# A nanobody against tubulin-specific chaperone A

The target is tubulin-specific chaperone A from Crustacea, possibly a single domain of it.

Target sequence: MADPRLKQIRIKTGVVNRIAKEKQSYEKETETEKNRLLKFKENGGDSHVLKKQEEVIQESAMMITDCQKRLTAAYADLKAILENEKDLSETEEFQNASKALELALPHF

Starting nanobody, numbered sequentially along the chain: EVQLVESGGGLVQAGGSLRLSCAASGRTSNIVVVGWFRQAPGKERTFVARIIFLGGSTYYADSVKGRFTISRDNAKNTVYLQMNSLKPEDTAIYYCAALYLSPSGEFLRYWGQGTQVTVSS

This is the structural model for those sequences.
Amino acid sequence: MADPRLKQIRIKTGVVNRIAKEKQSYEKETETEKNRLLKFKENGGDSHVLKKQEEVIQESAMMITDCQKRLTAAYADLKAILENEKDLSETEEFQNASKALELALPHF
Amino acid sequence: EVQLVESGGGLVQAGGSLRLSCAASGRTSNIVVVGWFRQAPGKERTFVARIIFLGGSTYYADSVKGRFTISRDNAKNTVYLQMNSLKPEDTAIYYCAALYLSPSGEFLRYWGQGTQVTVSS
């Protein structure tokens, strides 16, 4: 293994990127289901079906919250590593990690 | 854990310039983003600009691109907003905000108390 610090950075970067992608997937799913529910409601949809669809949307929204918690923890872990390993700042691994952290930030 | 204090606001003629400062104190090493927002009377607070501390990436609202510049002085724990070519529609209370990563791994948002900018025609 050339430099175990670079391997660690690559692995932690992958964790951040994967959780961010998972969160985005749930966000898209939730929005899609909300739009479907609204159209079903406007067309006089059955109240039992509406209730079930609302439950699915709530479950999907809870997954977004879970992803956010995991993403924030992964962000903190990778950020701490980069702050302790500033001598690696010119490596591709460090630069990729910095970009992953930028992309993972909550909207400001 | 973090306190933000804005300064540099005031009254200025249209076409003029001001530089706002956002001085951070407390556990400033855990700040990850600082930005500026503004609120005109009777309107909602809107985004102006932000700088990401790791890497120095900046982003601006379309209404201020080319006129405003956000920058950071790491030695002084201060973020600046240089505002050039000011217009009456830039009149607002300007707030700095920070995104802080707590020791427990949570993102927390801190706001300053604001500084008034008034641009007369």

Every structure and outcome here is a computed view of the interface, and none comes from the bench.

## The binder's loops along the target's helices

With the L101G+F107L mutant, interaction with the target is predicted to be strongly disfavoured relative to the starting design, our first running best. In the binder's CDR3, Leu101 lies against target Tyr75 and Ala76, and Phe107 against target Thr72 and Tyr75. The mutant has no reliable placement on the target. Removing one side chain and shrinking the other probably uncovers too much of this helix, though the two effects cannot be separated.

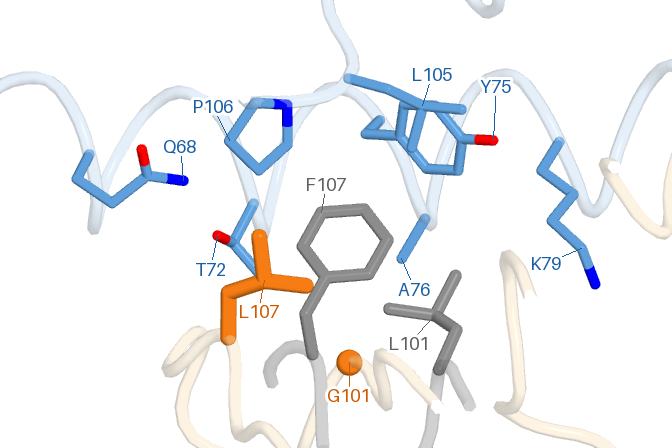
L101G+F107L near target Thr72, Tyr75 and Ala76, with old side chains in gray, new ones in orange and target residues in blue. Each close-up shows one of several predicted models, with close polar atoms joined by dashes; the discussion ignores those that don't recur across predictions.

The I52V+F107L mutant's affinity is estimated to be lower than that of the running best. Binder Ile52, in CDR2, rests on target Glu102 and Leu105, and valine is a carbon shorter. Binder Phe107 again loses its ring. No convincing complex emerges, so thinner packing at either site is only an inference.

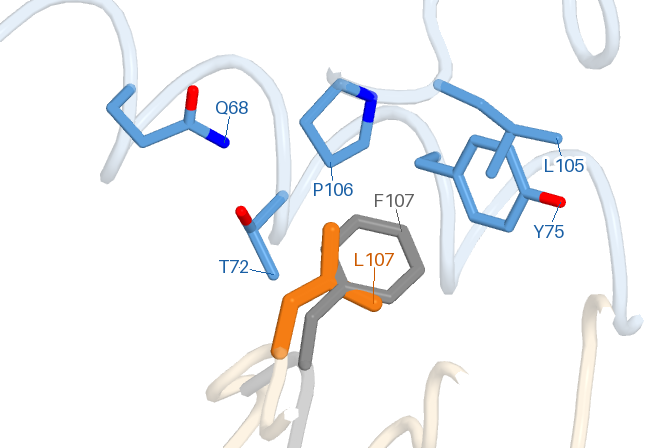
F107L beside target Thr72, Tyr75, Leu105 and Pro106.

In silico, S29D+R109A should sharply lower affinity for the target. Binder Ser29 only grazes target Lys79, and binder Arg109 only grazes target Phe108, yet the mutant cannot be placed with confidence. Such light contacts do not explain so large a loss.

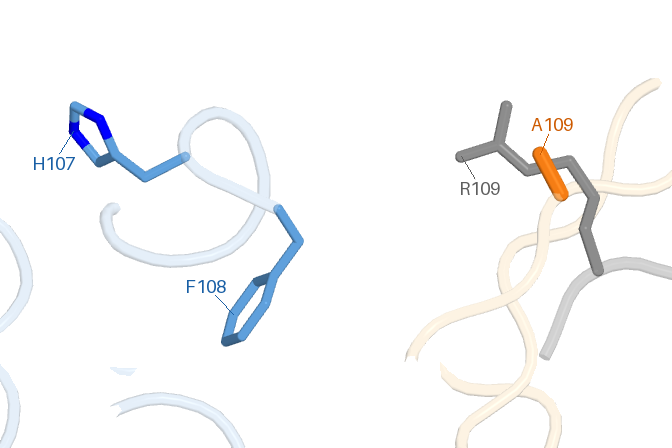
R109A beside target His107 and Phe108.

With S29N+N30L, interaction with the target is expected to be essentially unaffected, and the starting design stays. Binder Asn29 brushes target Lys79 as serine does, and neither side chain at binder position 30 holds a contact. Elsewhere, binder Leu54 gains packing on target Lys79, while target Thr72 trades binder Phe107 for binder Leu101 and a hydrogen bond with the Gly105 backbone. Binder Ser57 loses its bond to target Glu102. These shifts may roughly cancel.

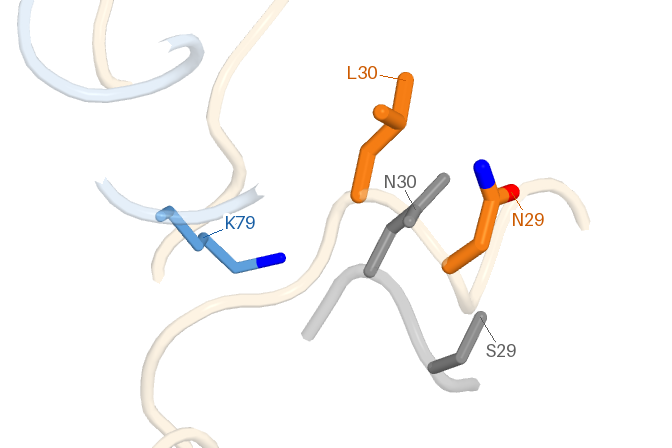
S29N+N30L near target Lys79.

The L101Q+F107M mutant's affinity is estimated to be far below that of the running best. The binder's leucine and phenylalanine over target Thr72, Tyr75 and Ala76 give way to a polar amide and a flexible thioether, and no dependable binding mode remains. Both replacements are sizeable, which suggests that this patch needs hydrophobic character or a particular shape as well as bulk.

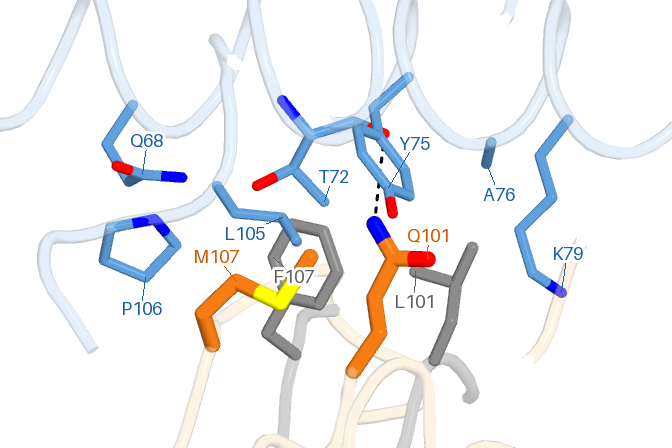
L101Q+F107M near target Thr72, Tyr75 and Ala76.

## CDR2, target Glu102 and their surroundings

In silico, I52F+G55S should raise affinity for the target. Binder Phe52 covers target Glu102 and Leu105, as isoleucine does, but offers a broader face. Binder Ser55 donates a hydrogen bond to target Glu102, where glycine has no lasting contact. Binder Tyr59 also gains hydrogen bonds to target Lys99 and Glu102, and binder Val32 reaches target Leu105. A ring over the nonpolar atoms and hydroxyls around the carboxylate make chemical sense, and either could account for the gain. Both mutations are carried forward in the new running best.

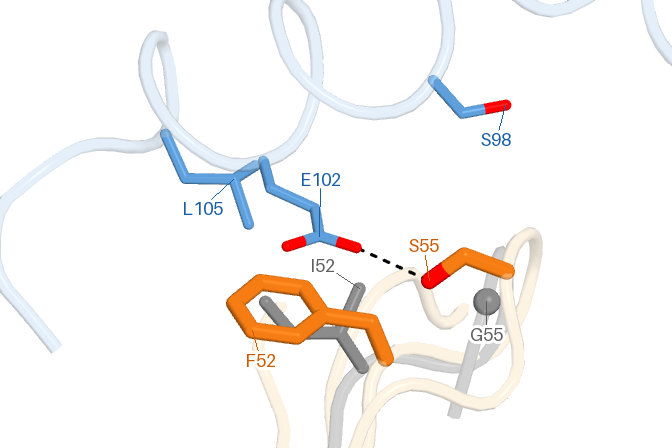
I52F+G55S beside target Ser98, Glu102 and Leu105.

With Y59N+L99F+G105T, the predicted interaction is about unchanged, and the mutations are not kept. The shorter binder Asn59 gives up tyrosine's hydrogen bonds to target Lys99 and Glu102. Binder Phe99 keeps leucine's contacts with target Pro106 and Phe108 but exchanges target Leu105 for His107, while binder Arg50 comes off target Phe108. Binder Thr105 skims target Thr72, Ala73 and Ala76, where glycine skims only Thr72. The bonds from binder Tyr59 seem either dispensable or compensated.

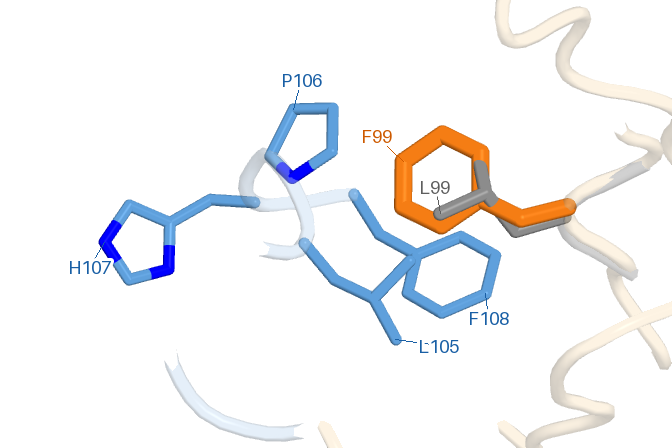
L99F beside target Leu105, Pro106, His107 and Phe108.

The R50Y+F52I mutant's affinity is estimated to be much lower than that of the running best. Before mutation, binder Arg50 leans on target Phe108, and binder Phe52 on target Glu102 and Leu105. Afterwards there is no trustworthy complex to inspect. The starting design docks with Ile52, so I suspect that the stiff, uncharged tyrosine contributes, but the pair does not isolate it.

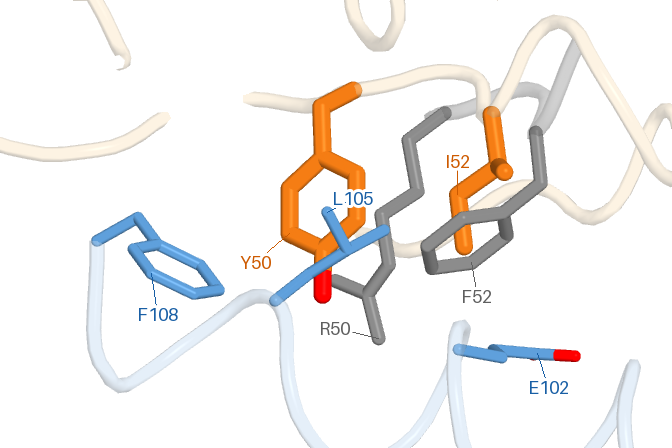
R50Y+F52I near target Glu102, Leu105 and Phe108.

In silico, V33L+F52D+E106N should lower affinity for the target. Binder Leu33 keeps valine's contacts with target Leu105 and Phe108, and binder position 106 stays at the fringe of target Thr72. Binder Asp52, however, replaces aromatic packing with a negative charge beside target Glu102, making repulsion the likeliest cause. The binder also loses the Ser55 bond to that glutamate, Val32's contact with target Leu105 and Arg50's with target Phe108.

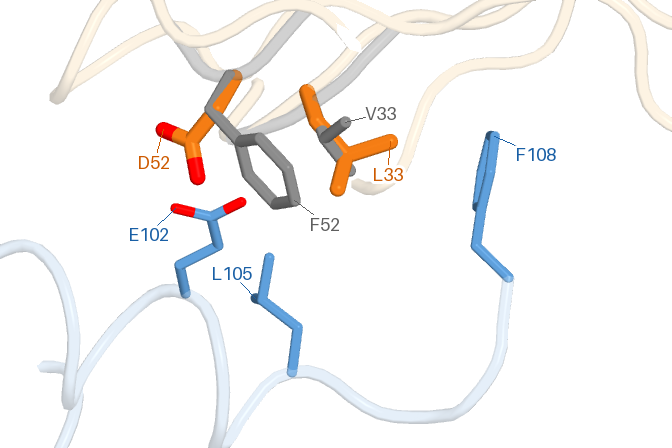
V33L+F52D near target Glu102, Leu105 and Phe108.

With L54I+S102D, the modelled interaction is much the same, so the running best stands. Binder Ile54 keeps leucine's contact with target Leu82 and adds target Lys79. Binder Asp102 just reaches target Thr72, where serine has no stable partner. The extra packing may be offset by the loss of hydrogen bonds from binder Ser55 to target Glu102 and from binder Tyr59 to target Lys99.

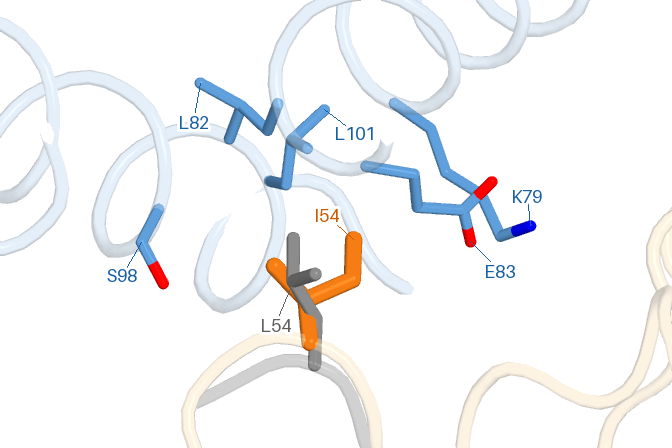
L54I among target Lys79, Leu82 and Leu101.

## Around the target helix from Thr72 to Lys79

The V32E+F107H mutant's affinity is estimated to be lower than that of the running best. Binder Val32 sits against target Tyr75, Lys79 and Leu105. Glutamate still lies on the tyrosine and leucine, hydrogen-bonds to the tyrosine and forms a salt bridge with the lysine. Binder His107 keeps target Leu105 and Pro106 but loses phenylalanine's hold on Thr72 and Tyr75. The new polar bonds may not repay that lost packing and the cost of stripping water from a carboxylate.

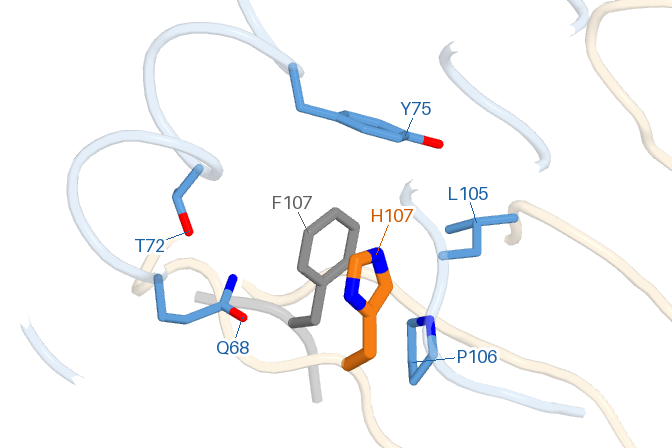
F107H beside target Thr72, Tyr75, Leu105 and Pro106.

In silico, L54I+Y100S+G105L should greatly raise affinity, and all three mutations pass into the running best. Binder Leu105 settles on target Ala73, where glycine merely brushes Thr72. Binder position 54 shifts from target Leu82 to Lys79 and Leu101, and binder Phe52 also reaches target Leu101. Binder position 100 has no regular partner before or after.

The gain comes although binder Val32 leaves target Tyr75, and binder Ser55 and Tyr59 lose their bonds to target Glu102 and Lys99, respectively. Since L54I makes little difference alongside S102D, I lean towards G105L as the cause: an alanine leaves room on a helix for a leucine to lie down. An indirect effect of Y100S on the loop remains possible.

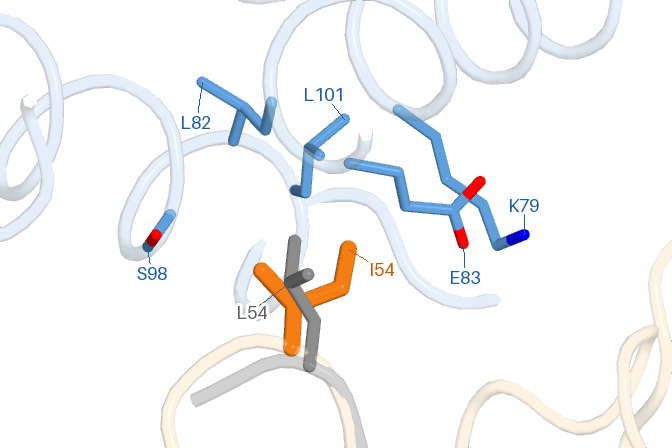
L54I with target Lys79, Leu82, Ser98 and Leu101.

With F52L+S57D+L99F, interaction with the target is predicted to be heavily disfavoured. Binder Leu52 still touches target Glu102 but loses the ring's reach to target Leu101 and Leu105. Binder Asp57 bonds to target Ser98 instead of Glu102, perhaps pushed off by the like charge, and binder Ile54 leaves target Lys79. Binder Phe99 adds target Pro106 and His107 to Phe108. Because L99F is tolerated in an earlier mutant, the CDR2 mutations are the stronger suspects.

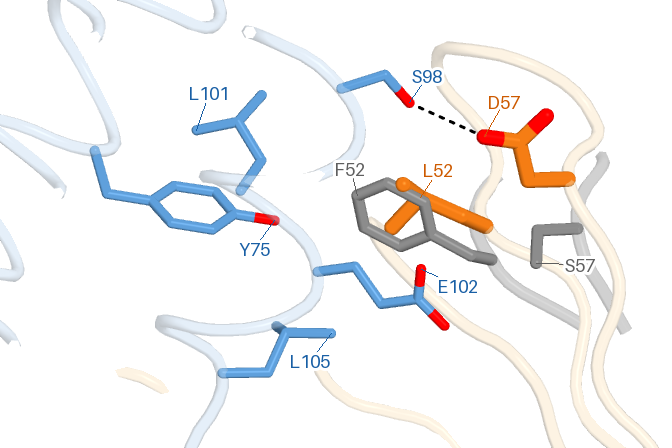
F52L+S57D near target Ser98, Leu101, Glu102 and Leu105.

The L105G+F107Y mutant's affinity is estimated to fall far short of that of the running best. Returning binder position 105 to glycine exchanges the packing on target Ala73 for a faint touch on Thr72. Binder Tyr107 retains target Thr72, Tyr75 and Pro106 and adds target Leu105. That points to the missing leucine, although the added hydroxyl could carry its own burial cost.

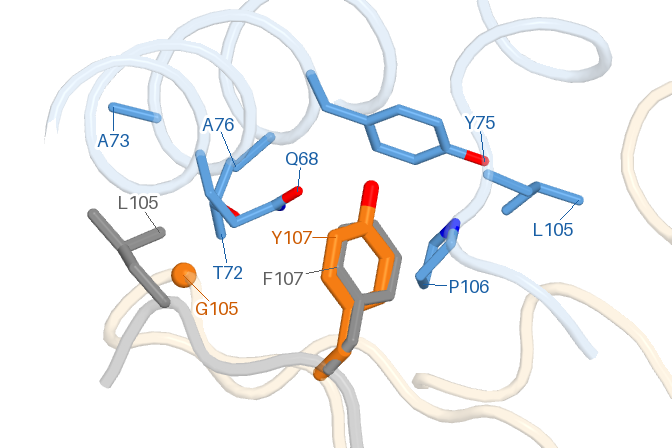
L105G+F107Y near target Thr72, Ala73, Tyr75 and Pro106.

In silico, N30G+S100D+L105G should weaken binding. Binder Gly30 comes just within reach of target Lys79, where asparagine has no settled contact, and binder position 100 remains unengaged. Binder Gly105 again leaves target Ala73 uncovered. A loss with binder Phe107 intact strengthens the case for the leucine, without excluding effects on loop shape from the other mutations.

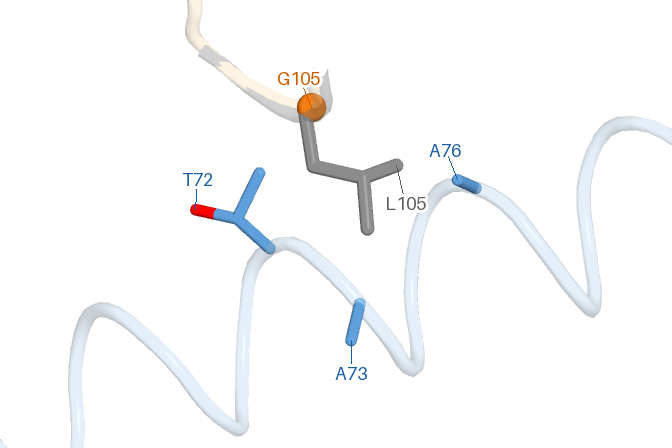
L105G beside target Thr72, Ala73 and Ala76.

## Target Phe108 and the flanks of the site

With S29Y+R109W, interaction with the target is expected to be disfavoured. Binder Tyr29 makes no more of target Lys79 than serine does. Binder Arg109 in the running best both lies against target Phe108 and hydrogen-bonds to the backbone of target His107. Tryptophan keeps only the packing, and binder Ala97 loses touch with target Phe108. The rigid indole may fit this corner less well than a flexible arginine.

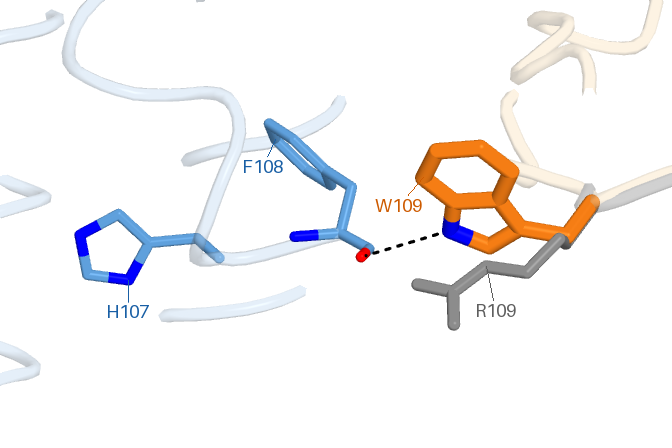
R109W beside target His107 and Phe108.

The A97L+L99I mutant's affinity is estimated to be close to that of the running best, which stays in place. Both binder positions still contact target Phe108, binder Ile99 adds target Pro106, and Phe47 of the binder's framework joins in around target Phe108. That ring may already be covered well enough that more hydrocarbon adds little.

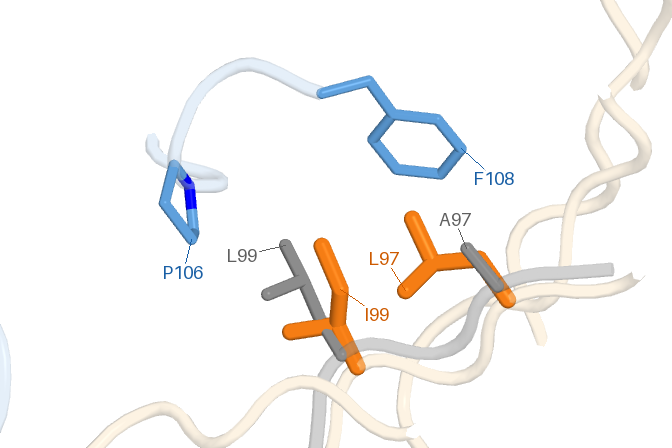
A97L+L99I beside target Pro106 and Phe108.

In silico, V33I+I54Y should lower affinity substantially. Binder Ile33 keeps valine's contacts with target Leu105 and Phe108. Binder Tyr54 keeps the packing on target Lys79 and Leu101 and adds hydrogen bonds to target Lys79 and Glu83. Binder Phe107 gains target Leu105, while binder Ala97 loses target Phe108. The contacts do not explain the drop, and crowding by the larger side chains is only a guess.

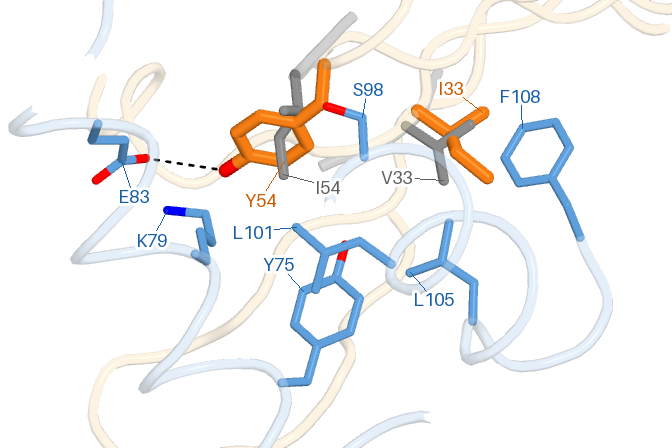
V33I+I54Y near target Lys79, Glu83, Leu101, Leu105 and Phe108.

With S55G+L105T+R109Y, the computed interaction is disfavoured. Binder Tyr109 reproduces arginine's bond to the target His107 backbone and its packing on target Phe108. Binder Gly55 loses a glancing contact with target Glu102 while staying near target Ser98, on which binder Ile54 now rests. Binder Thr105 only skims target Thr72 and Ala76, so the loss of leucine's packing on target Ala73 is again a plausible cause.

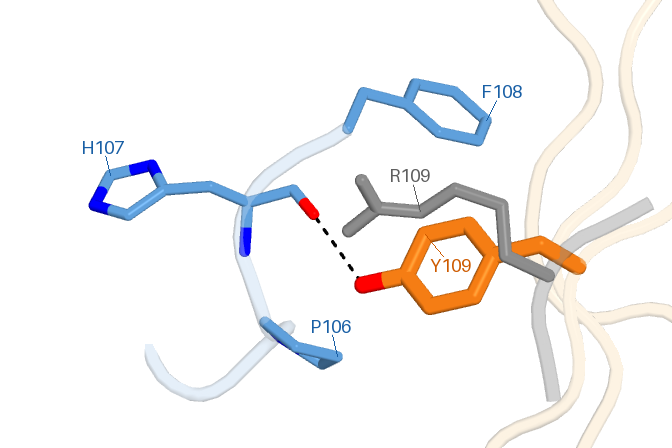
R109Y beside target Pro106, His107 and Phe108.

## The whole interface

The best design overall is I52F+L54I+G55S+Y100S+G105L. It is predicted to bind far better than the starting nanobody, with moderate confidence in the modelled interface.

Final sequence: EVQLVESGGGLVQAGGSLRLSCAASGRTSNIVVVGWFRQAPGKERTFVARIFFISGSTYYADSVKGRFTISRDNAKNTVYLQMNSLKPEDTAIYYCAALSLSPSLEFLRYWGQGTQVTVSS

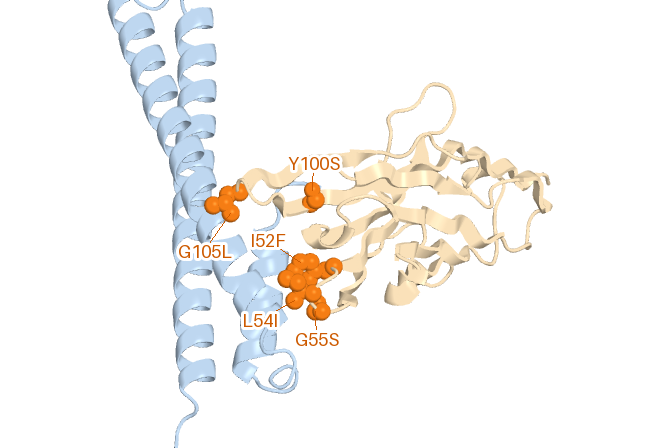
The final complex, with the target in pale blue, the binder in pale orange and the side chains that differ from the start as orange spheres.

## What this target wants from a binder

The predictions favour hydrophobic cover from CDR3 over the target helix bearing Thr72, Ala73, Tyr75 and Ala76. The binder supplies it with Leu101, Leu105 and Phe107, and every mutant that replaces one of these fares worse. In CDR2, they favour an aromatic Phe52 across target Leu101, Glu102 and Leu105, with an aliphatic residue at binder position 54. Target Glu102 is best met by neutral donors or positive charge, here a hydrogen bond from binder Ser57 and a salt bridge from binder Arg50.

Target Phe108 is enclosed by binder Val33, Phe37, Arg50, Ala97, Leu99 and Arg109, the last also bonding to the target His107 backbone. Binder Val32 adds nonpolar contact with target Lys79 and Leu105. Binder positions 97 and 99 can accept other hydrophobic side chains, without evident gain.

The predictions argue against acids at binder positions 52 and 57, small or polar replacements for the three CDR3 residues covering the helix, extra bulk at binder positions 33 and 54, and replacing binder Arg50 or Arg109. Added hydrogen bonds or salt bridges are no assurance of better predicted binding. Because every mutant combines mutations, each preference at a single position remains an inference.